# Side-chain replacements in a minibinder for a DUF2218 protein

The target is the DUF2218 domain-containing protein of Sedimenticola thiotaurini.

Target sequence: MMTVTHIATGTGDIYLKKLCHYFARQVPATYSGTKARIEFPFAPCYIDIDQRQMKISIETDNQDALTEAENRLTEQLARLTQQDASTIRWVRSEPL

Starting binder sequence: MSLSEKLERLRERVAGSPRLQRKYDENMRGYRRMSPAVERKLEERLRDMGFLEDDEDDDEFFLNYLSNWFRKIA

Predicted complex (target, then binder):
């Protein structure tokens, strides 16, 4: 199962660094340029940014862990963007 | 660093920009009015998000973040 969210923003570079900083306390997290990787024990989380948006994706067969990761990322994104968590939507799909 | 230390360093950096100085002054009015309990919560949030671990943050982004935070707790 894969889940993806897209955050419309012009400050994705800042958000990418802050998300990595937050999660690095608990798991390995690295970034380079417009890409980041947060190594959750159940699956890697990938962050990709461009001038207009930030994309965050996770793929795992563990649906409970996937839900927990979505919830944790949503909480931090809401804190960071200072918007309601309800504006952050995850779209789940089966990988090809 | 502490929130007070970050704000002191920022005070020196904004002195050359009237626009940033105005944002800084507005934030300082809110900062000085906070109860100790509210200040502790703000500092904890800023530390969690990595604003207090180094001084690499964009100054305008940080000032805007504080302004929004003060607006939401009003």

Every structure and every effect on binding described here comes from computation, not from experiment.

## The binder's fourth helix

What does leucine do in place of the binder's Tyr65, which packs against target Leu80 and Gln82, hydrogen-bonds to the backbone of target Arg79, and bonds to Gln82 through its own backbone?

Prediction: Binding is expected to be greatly impaired, so the starting binder remains the working design. The mutant has no reliable placement on the target. Leucine may be unable to reproduce the broad, flat packing of a ring.

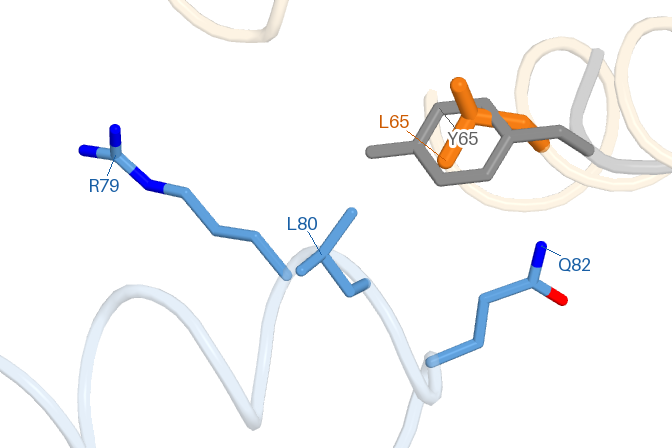
Leucine (orange, new) in place of Tyr65 (gray, old), with target Arg79, Leu80 and Gln82 in blue. The close-ups each come from a single predicted structure, whose polar contacts are dashed; the text counts only contacts that most of the models share.

How about arginine in place of Asn64, which only grazes target Gln82?

Prediction: Computed affinity is essentially unchanged, and the replacement is not kept. Arginine finds no lasting partner, suggesting that this position lies at the margin of the interface.

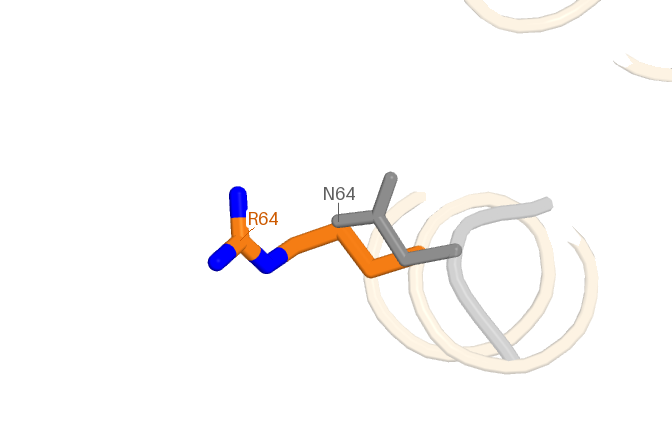
Arginine in place of Asn64, with no target residue near enough to draw.

Binder Phe61 rests against target Thr11, Ile14 and Tyr15, while binder Asn68 hydrogen-bonds to target Gln82. What follows from alanine in place of Phe61 and aspartate in place of Asn68?

Prediction: Predicted affinity falls steeply, and no dependable complex emerges. Shrinking a ring to a methyl group probably sacrifices hydrophobic packing, though the new charge at position 68 could also contribute.

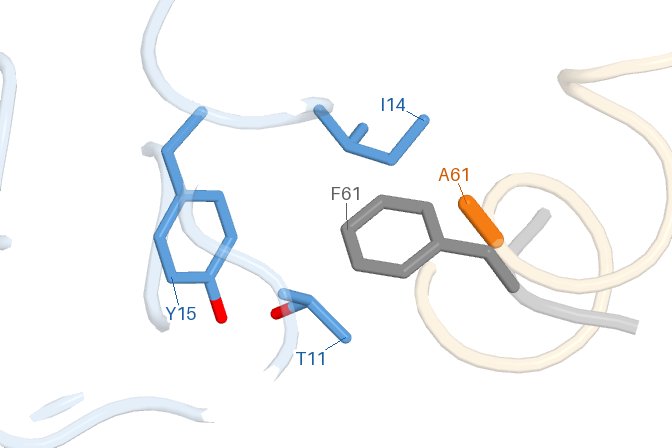
Alanine in place of Phe61, beside target Thr11, Ile14 and Tyr15.

What about tyrosine in place of Phe61 on that same patch, with histidine in place of Lys72, which lies against target Gln82 and hydrogen-bonds to its backbone?

Prediction: The pair is predicted to impair binding, and the bound arrangement is uncertain. The added hydroxyl may be awkward to bury, or histidine may lack lysine's reach.

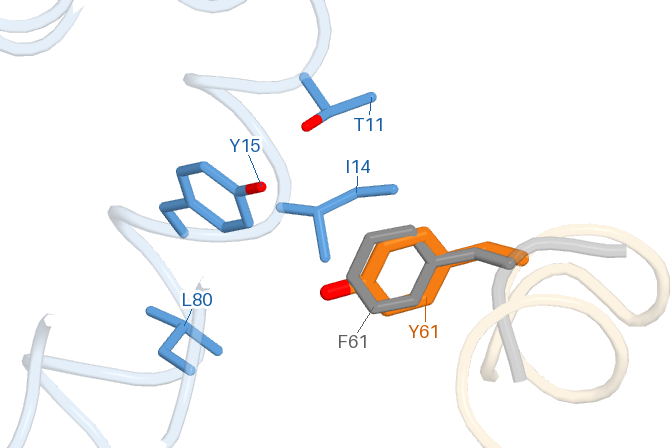
Tyrosine in place of Phe61, near target Thr11, Ile14, Tyr15 and Leu80.

## The third and fourth helices and their connecting loop

Arg47, in the binder's third helix, brushes target His21 and Arg25. What happens with methionine in place of Arg47 and leucine in place of Phe61, the ring on target Thr11, Ile14 and Tyr15?

Prediction: Modelled affinity falls. Met47 skims target His21, and Leu61 keeps target Ile14 and Tyr15 but loses Thr11. Binder Asp58 takes over from Asp57 in the salt bridge to target Lys18, while binder Tyr65 loses its hold on target Arg79 and Leu80. A smaller residue at 61 may unsettle the fourth helix, but neither replacement is tested alone.

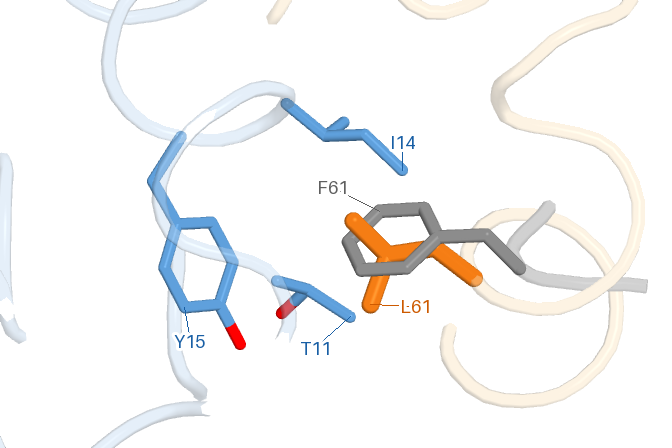
Leucine in place of Phe61, with target Thr11, Ile14 and Tyr15.

Binder Arg45 sits near the like charge of target Arg79, Met49 leans on target Leu80, and the Gly50 backbone hydrogen-bonds to target Lys18. What comes of tryptophan in place of both Arg45 and Phe61, tyrosine in place of Met49, and aspartate in place of Gly50?

Prediction: Together they are predicted to impair binding, despite new contacts. Trp45 packs against target Arg79. Tyr49 meets target Tyr22, Arg79 and Leu80 and hydrogen-bonds to Gln76. Asp50 bonds to target His21 and pairs with Arg25, and Trp61 keeps the old ring's partners.

Elsewhere, binder Phe51 reaches target Leu80 as binder Tyr65 leaves it, and the Asp57 salt bridge to target Lys18 disappears. The extra bulk may shift the fit, but the contacts do not clearly explain the result.

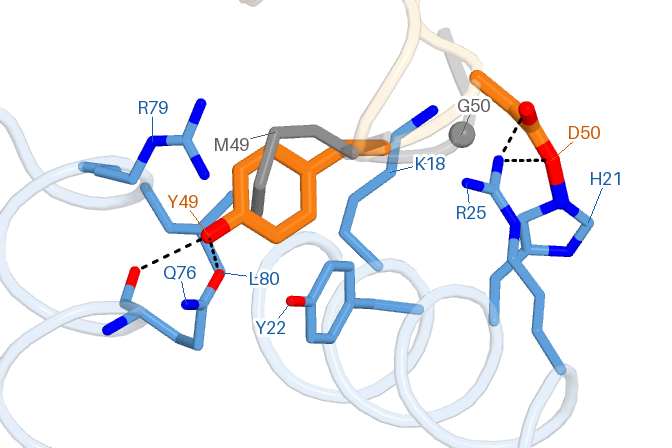
Tyrosine in place of Met49 and aspartate in place of Gly50, among target Lys18, His21, Tyr22, Arg25, Gln76, Arg79 and Leu80.

## Around target Leu80 and Gln82

How does isoleucine fare in place of Tyr65, which contacts target Arg79, Leu80 and Gln82?

Prediction: Predicted affinity falls, and the binder's position is unresolved. Isoleucine has no flat ring and branches close to the backbone, either of which could hinder packing from a helix.

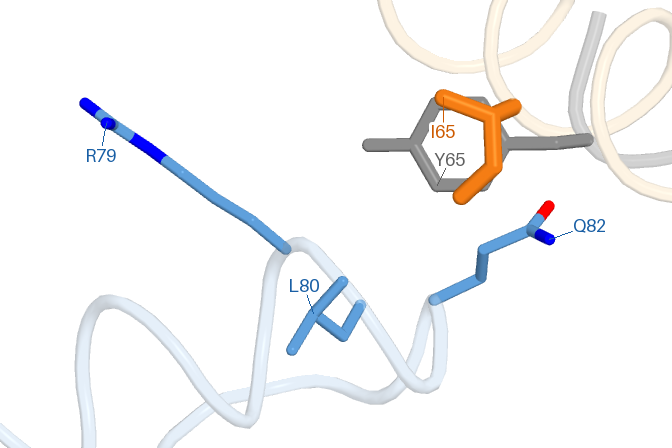
Isoleucine in place of Tyr65, beside target Arg79, Leu80 and Gln82.

And methionine in place of Tyr65, facing the same target residues?

Prediction: This is predicted to impair binding severely, with no trustworthy bound structure. Since a flexible chain also fails to substitute, hydrophobicity alone seems insufficient here, and aromatic shape probably matters.

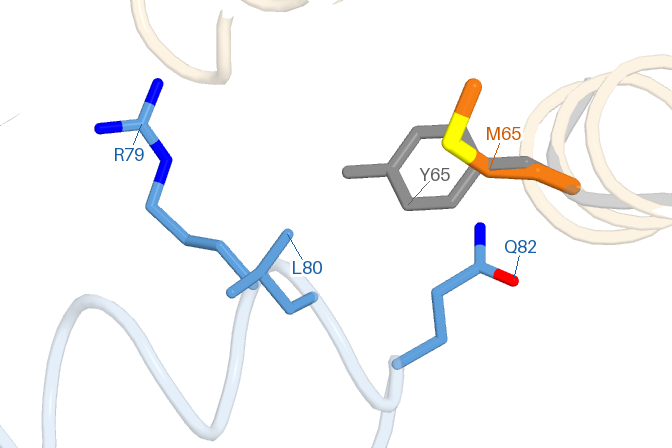
Methionine in place of Tyr65, next to target Arg79, Leu80 and Gln82.

What results from phenylalanine in place of Tyr65, on the target's Leu80 patch, combined with leucine in place of Phe61, on its Ile14 patch?

Prediction: Computed affinity falls sharply, and the mutant cannot be placed with confidence. It loses both a ring at 61 and a hydroxyl at 65, so the cost cannot be assigned to either alone.

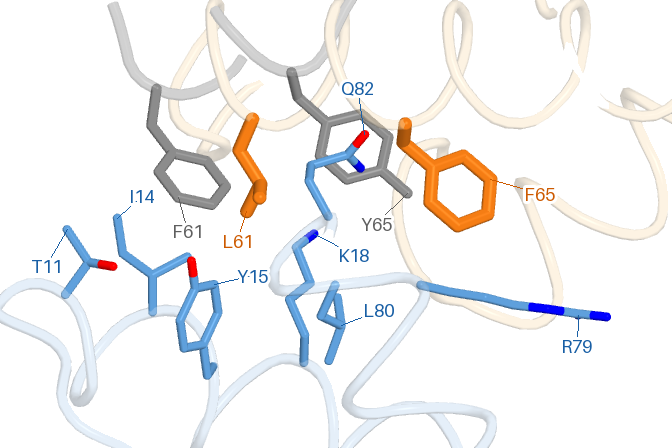
Leucine in place of Phe61 and phenylalanine in place of Tyr65, with target Thr11, Ile14, Tyr15, Lys18, Arg79, Leu80 and Gln82.

## The loop facing target Lys18

Binder Gly50 and Phe51 contact target Lys18, Phe61 covers the target's Ile14 patch, and Trp69 scarcely reaches target Gln82. What is the effect of arginine in place of Gly50, leucine in place of Phe51, glutamine in place of Phe61 and glutamate in place of Trp69?

Prediction: The combination is predicted to impair binding greatly and yields no reliable complex. Lost aromatic packing is a plausible cause, as is a positive charge introduced near target Lys18.

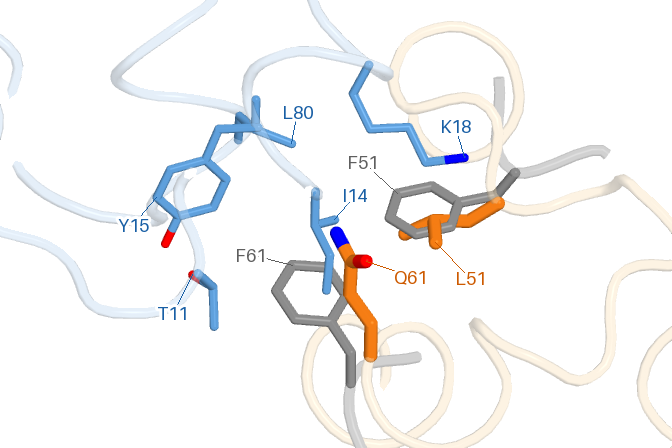
Glutamine in place of Phe61 and leucine in place of Phe51, overlaid on the working design's pose, with target Thr11, Ile14, Tyr15, Lys18 and Leu80.

What does aspartate do in place of Glu53, a loop residue lying against target His21?

Prediction: Predicted affinity holds about level, and the working design keeps glutamate. The shorter side chain makes no persistent contact, so touching His21 from here probably contributes little.

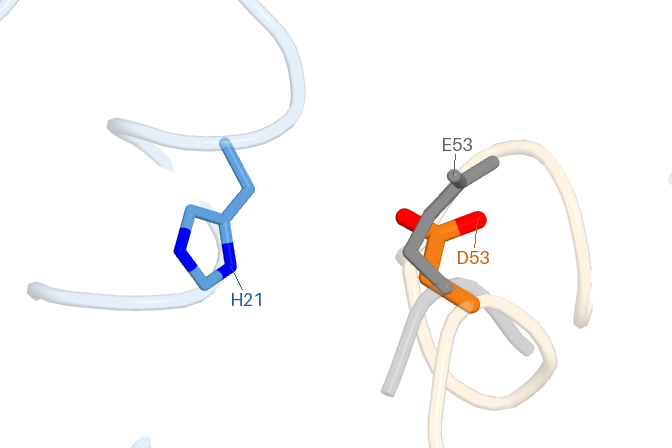
Aspartate in place of Glu53, near target His21.

How about aspartate in place of Phe51, whose ring rests on target Lys18?

Prediction: Modelled affinity falls a long way, leaving the binding geometry undefined. Although an acid could pair with lysine's charged tip, lysine also has a long hydrocarbon stem, which a ring probably covers better.

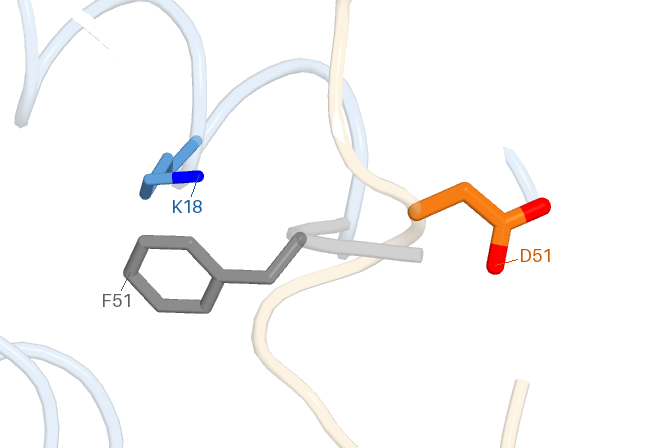
Aspartate in place of Phe51, beside target Lys18.

What happens with glutamate in place of Asp58, which makes only glancing contact with target Ile14?

Prediction: Predicted affinity rises, and this mutant becomes the working design. Glu58 packs against target Ile14 and forms salt bridges with Lys17 and Lys18. Binder Phe51 gains target Leu80 and binder Asp55 pairs with target Lys17, while Glu53 loses its packing on target His21 and Asp57 its bridge to target Lys18. The charge is unchanged, so the benefit likely comes from the reach of one extra methylene group.

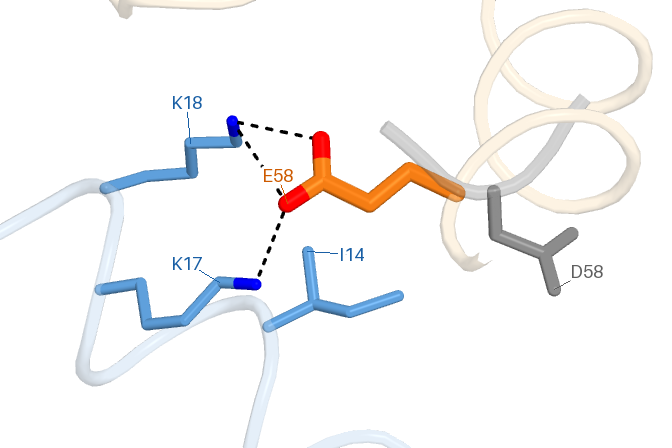
Glutamate in place of Asp58, with target Ile14, Lys17 and Lys18.

## The helices flanking target Arg79

Binder Val38 and Glu39 have no steady target partners, Glu53 now just brushes target His21, and Tyr65 still engages target Arg79, Leu80 and Gln82. What follows from alanine in place of Val38, arginine in place of Glu39, asparagine in place of Glu53 and phenylalanine in place of Tyr65?

Prediction: The set is predicted to improve binding, and all four replacements enter the working design. Ala38 and Arg39 make no lasting contact, and Asn53 grazes target Lys18. Phe65 loses the hydrogen bond to target Arg79 but keeps its packing and its backbone bond to Gln82. The salt bridges to target Lys17 disappear. The hydroxyl at 65 thus seems dispensable here, with Phe61 intact, but the contacts do not explain the gain.

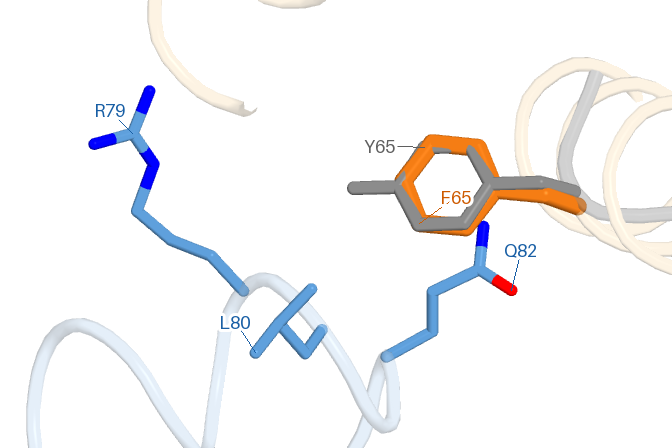
Phenylalanine in place of Tyr65, beside target Arg79, Leu80 and Gln82.

Binder Asp48 sits against target Tyr22 and forms salt bridges with Arg25 and Arg79, whereas binder Arg47 and Trp69 lightly touch target His21 and Gln82, respectively. What comes of glutamine in place of Arg47, asparagine in place of Asp48, methionine in place of Trp69, and leucine in place of Phe61 on the target's Ile14 patch?

Prediction: Computed affinity falls heavily, with no convincing placement, and the working design stands. Neutralizing Asp48 would remove its salt bridges, and losing the ring at 61 may add to the cost.

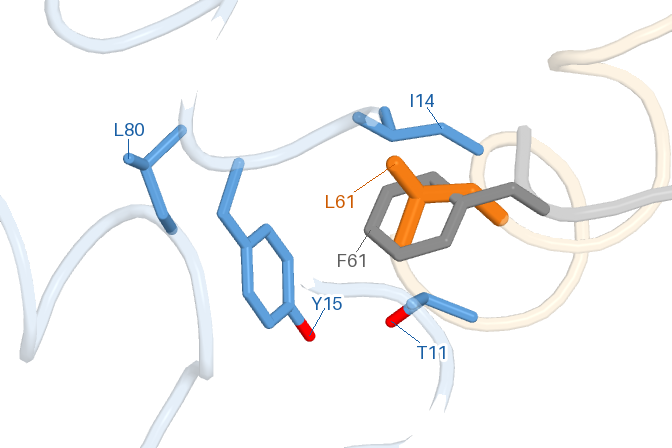
Leucine in place of Phe61, near target Thr11, Ile14, Tyr15 and Leu80.

What about aspartate in place of Arg45, still close to target Arg79, with tyrosine in place of Trp69, at the fringe of target Gln82?

Prediction: Predicted affinity rises, and both replacements are kept. Asp45 forms a salt bridge with target Arg79, the backbone of binder Arg47 gains a hydrogen bond to target His21, and Tyr69 remains peripheral. Turning repulsion into attraction is a likely explanation, although the two replacements are not separated.

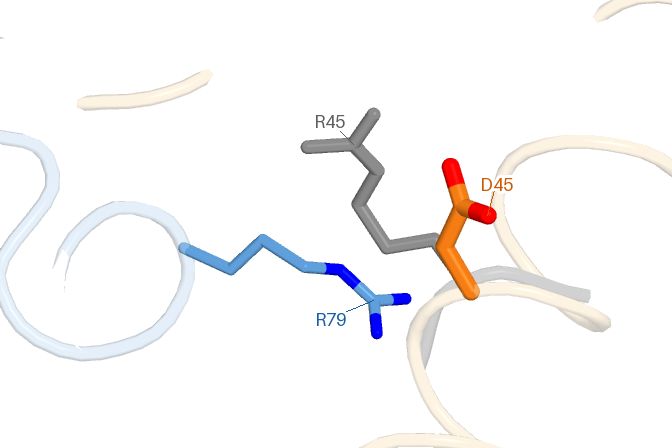
Aspartate in place of Arg45, with target Arg79.

## The whole interface

This last working design is the best overall, with a confidently modelled interface and predicted binding far better than at the start. It carries Ala38, Arg39, Asp45, Asn53, Glu58, Phe65 and Tyr69.

Final binder sequence: MSLSEKLERLRERVAGSPRLQRKYDENMRGYRRMSPAARRKLEEDLRDMGFLNDDEDEDEFFLNFLSNYFRKIA

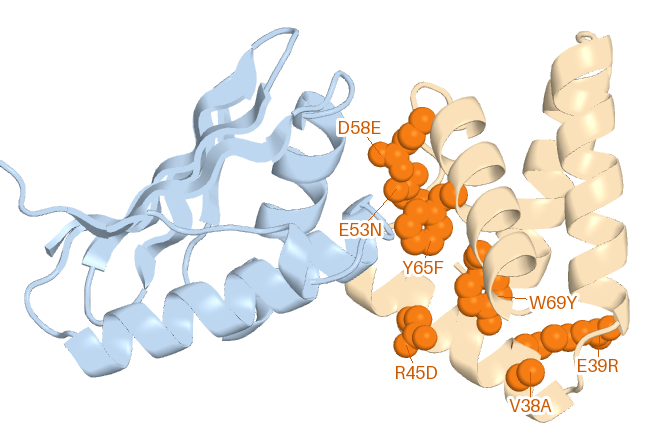
The final complex, with the target pale blue, the binder pale orange and side chains that differ from the start as orange spheres.

The predictions favor aromatic packing at three binder positions: Phe51 on target Lys18 and Leu80, Phe61 on target Thr11, Ile14 and Tyr15, and phenylalanine or tyrosine at 65 on target Leu80 and Gln82. They also favor acids that reach the target's positive residues: Asp45 for Arg79, Asp48 for Arg25 and Arg79, and Glu58 for Lys18. Only Glu58 shows its benefit as a lone replacement.

In support, binder Met49 packs against target Arg79 and Leu80, the backbones of binder Arg47 and Gly50 bond to target His21 and Lys18, and the binder's polar Asn68 and Lys72 hold target Gln82.

The predictions argue against aliphatic side chains at 65, aspartate at 51 and, less directly, a positive charge at 45 or a neutral residue at 48. They also favor leaving Phe61 alone, since every mutant that alters it loses predicted affinity, though always alongside other replacements.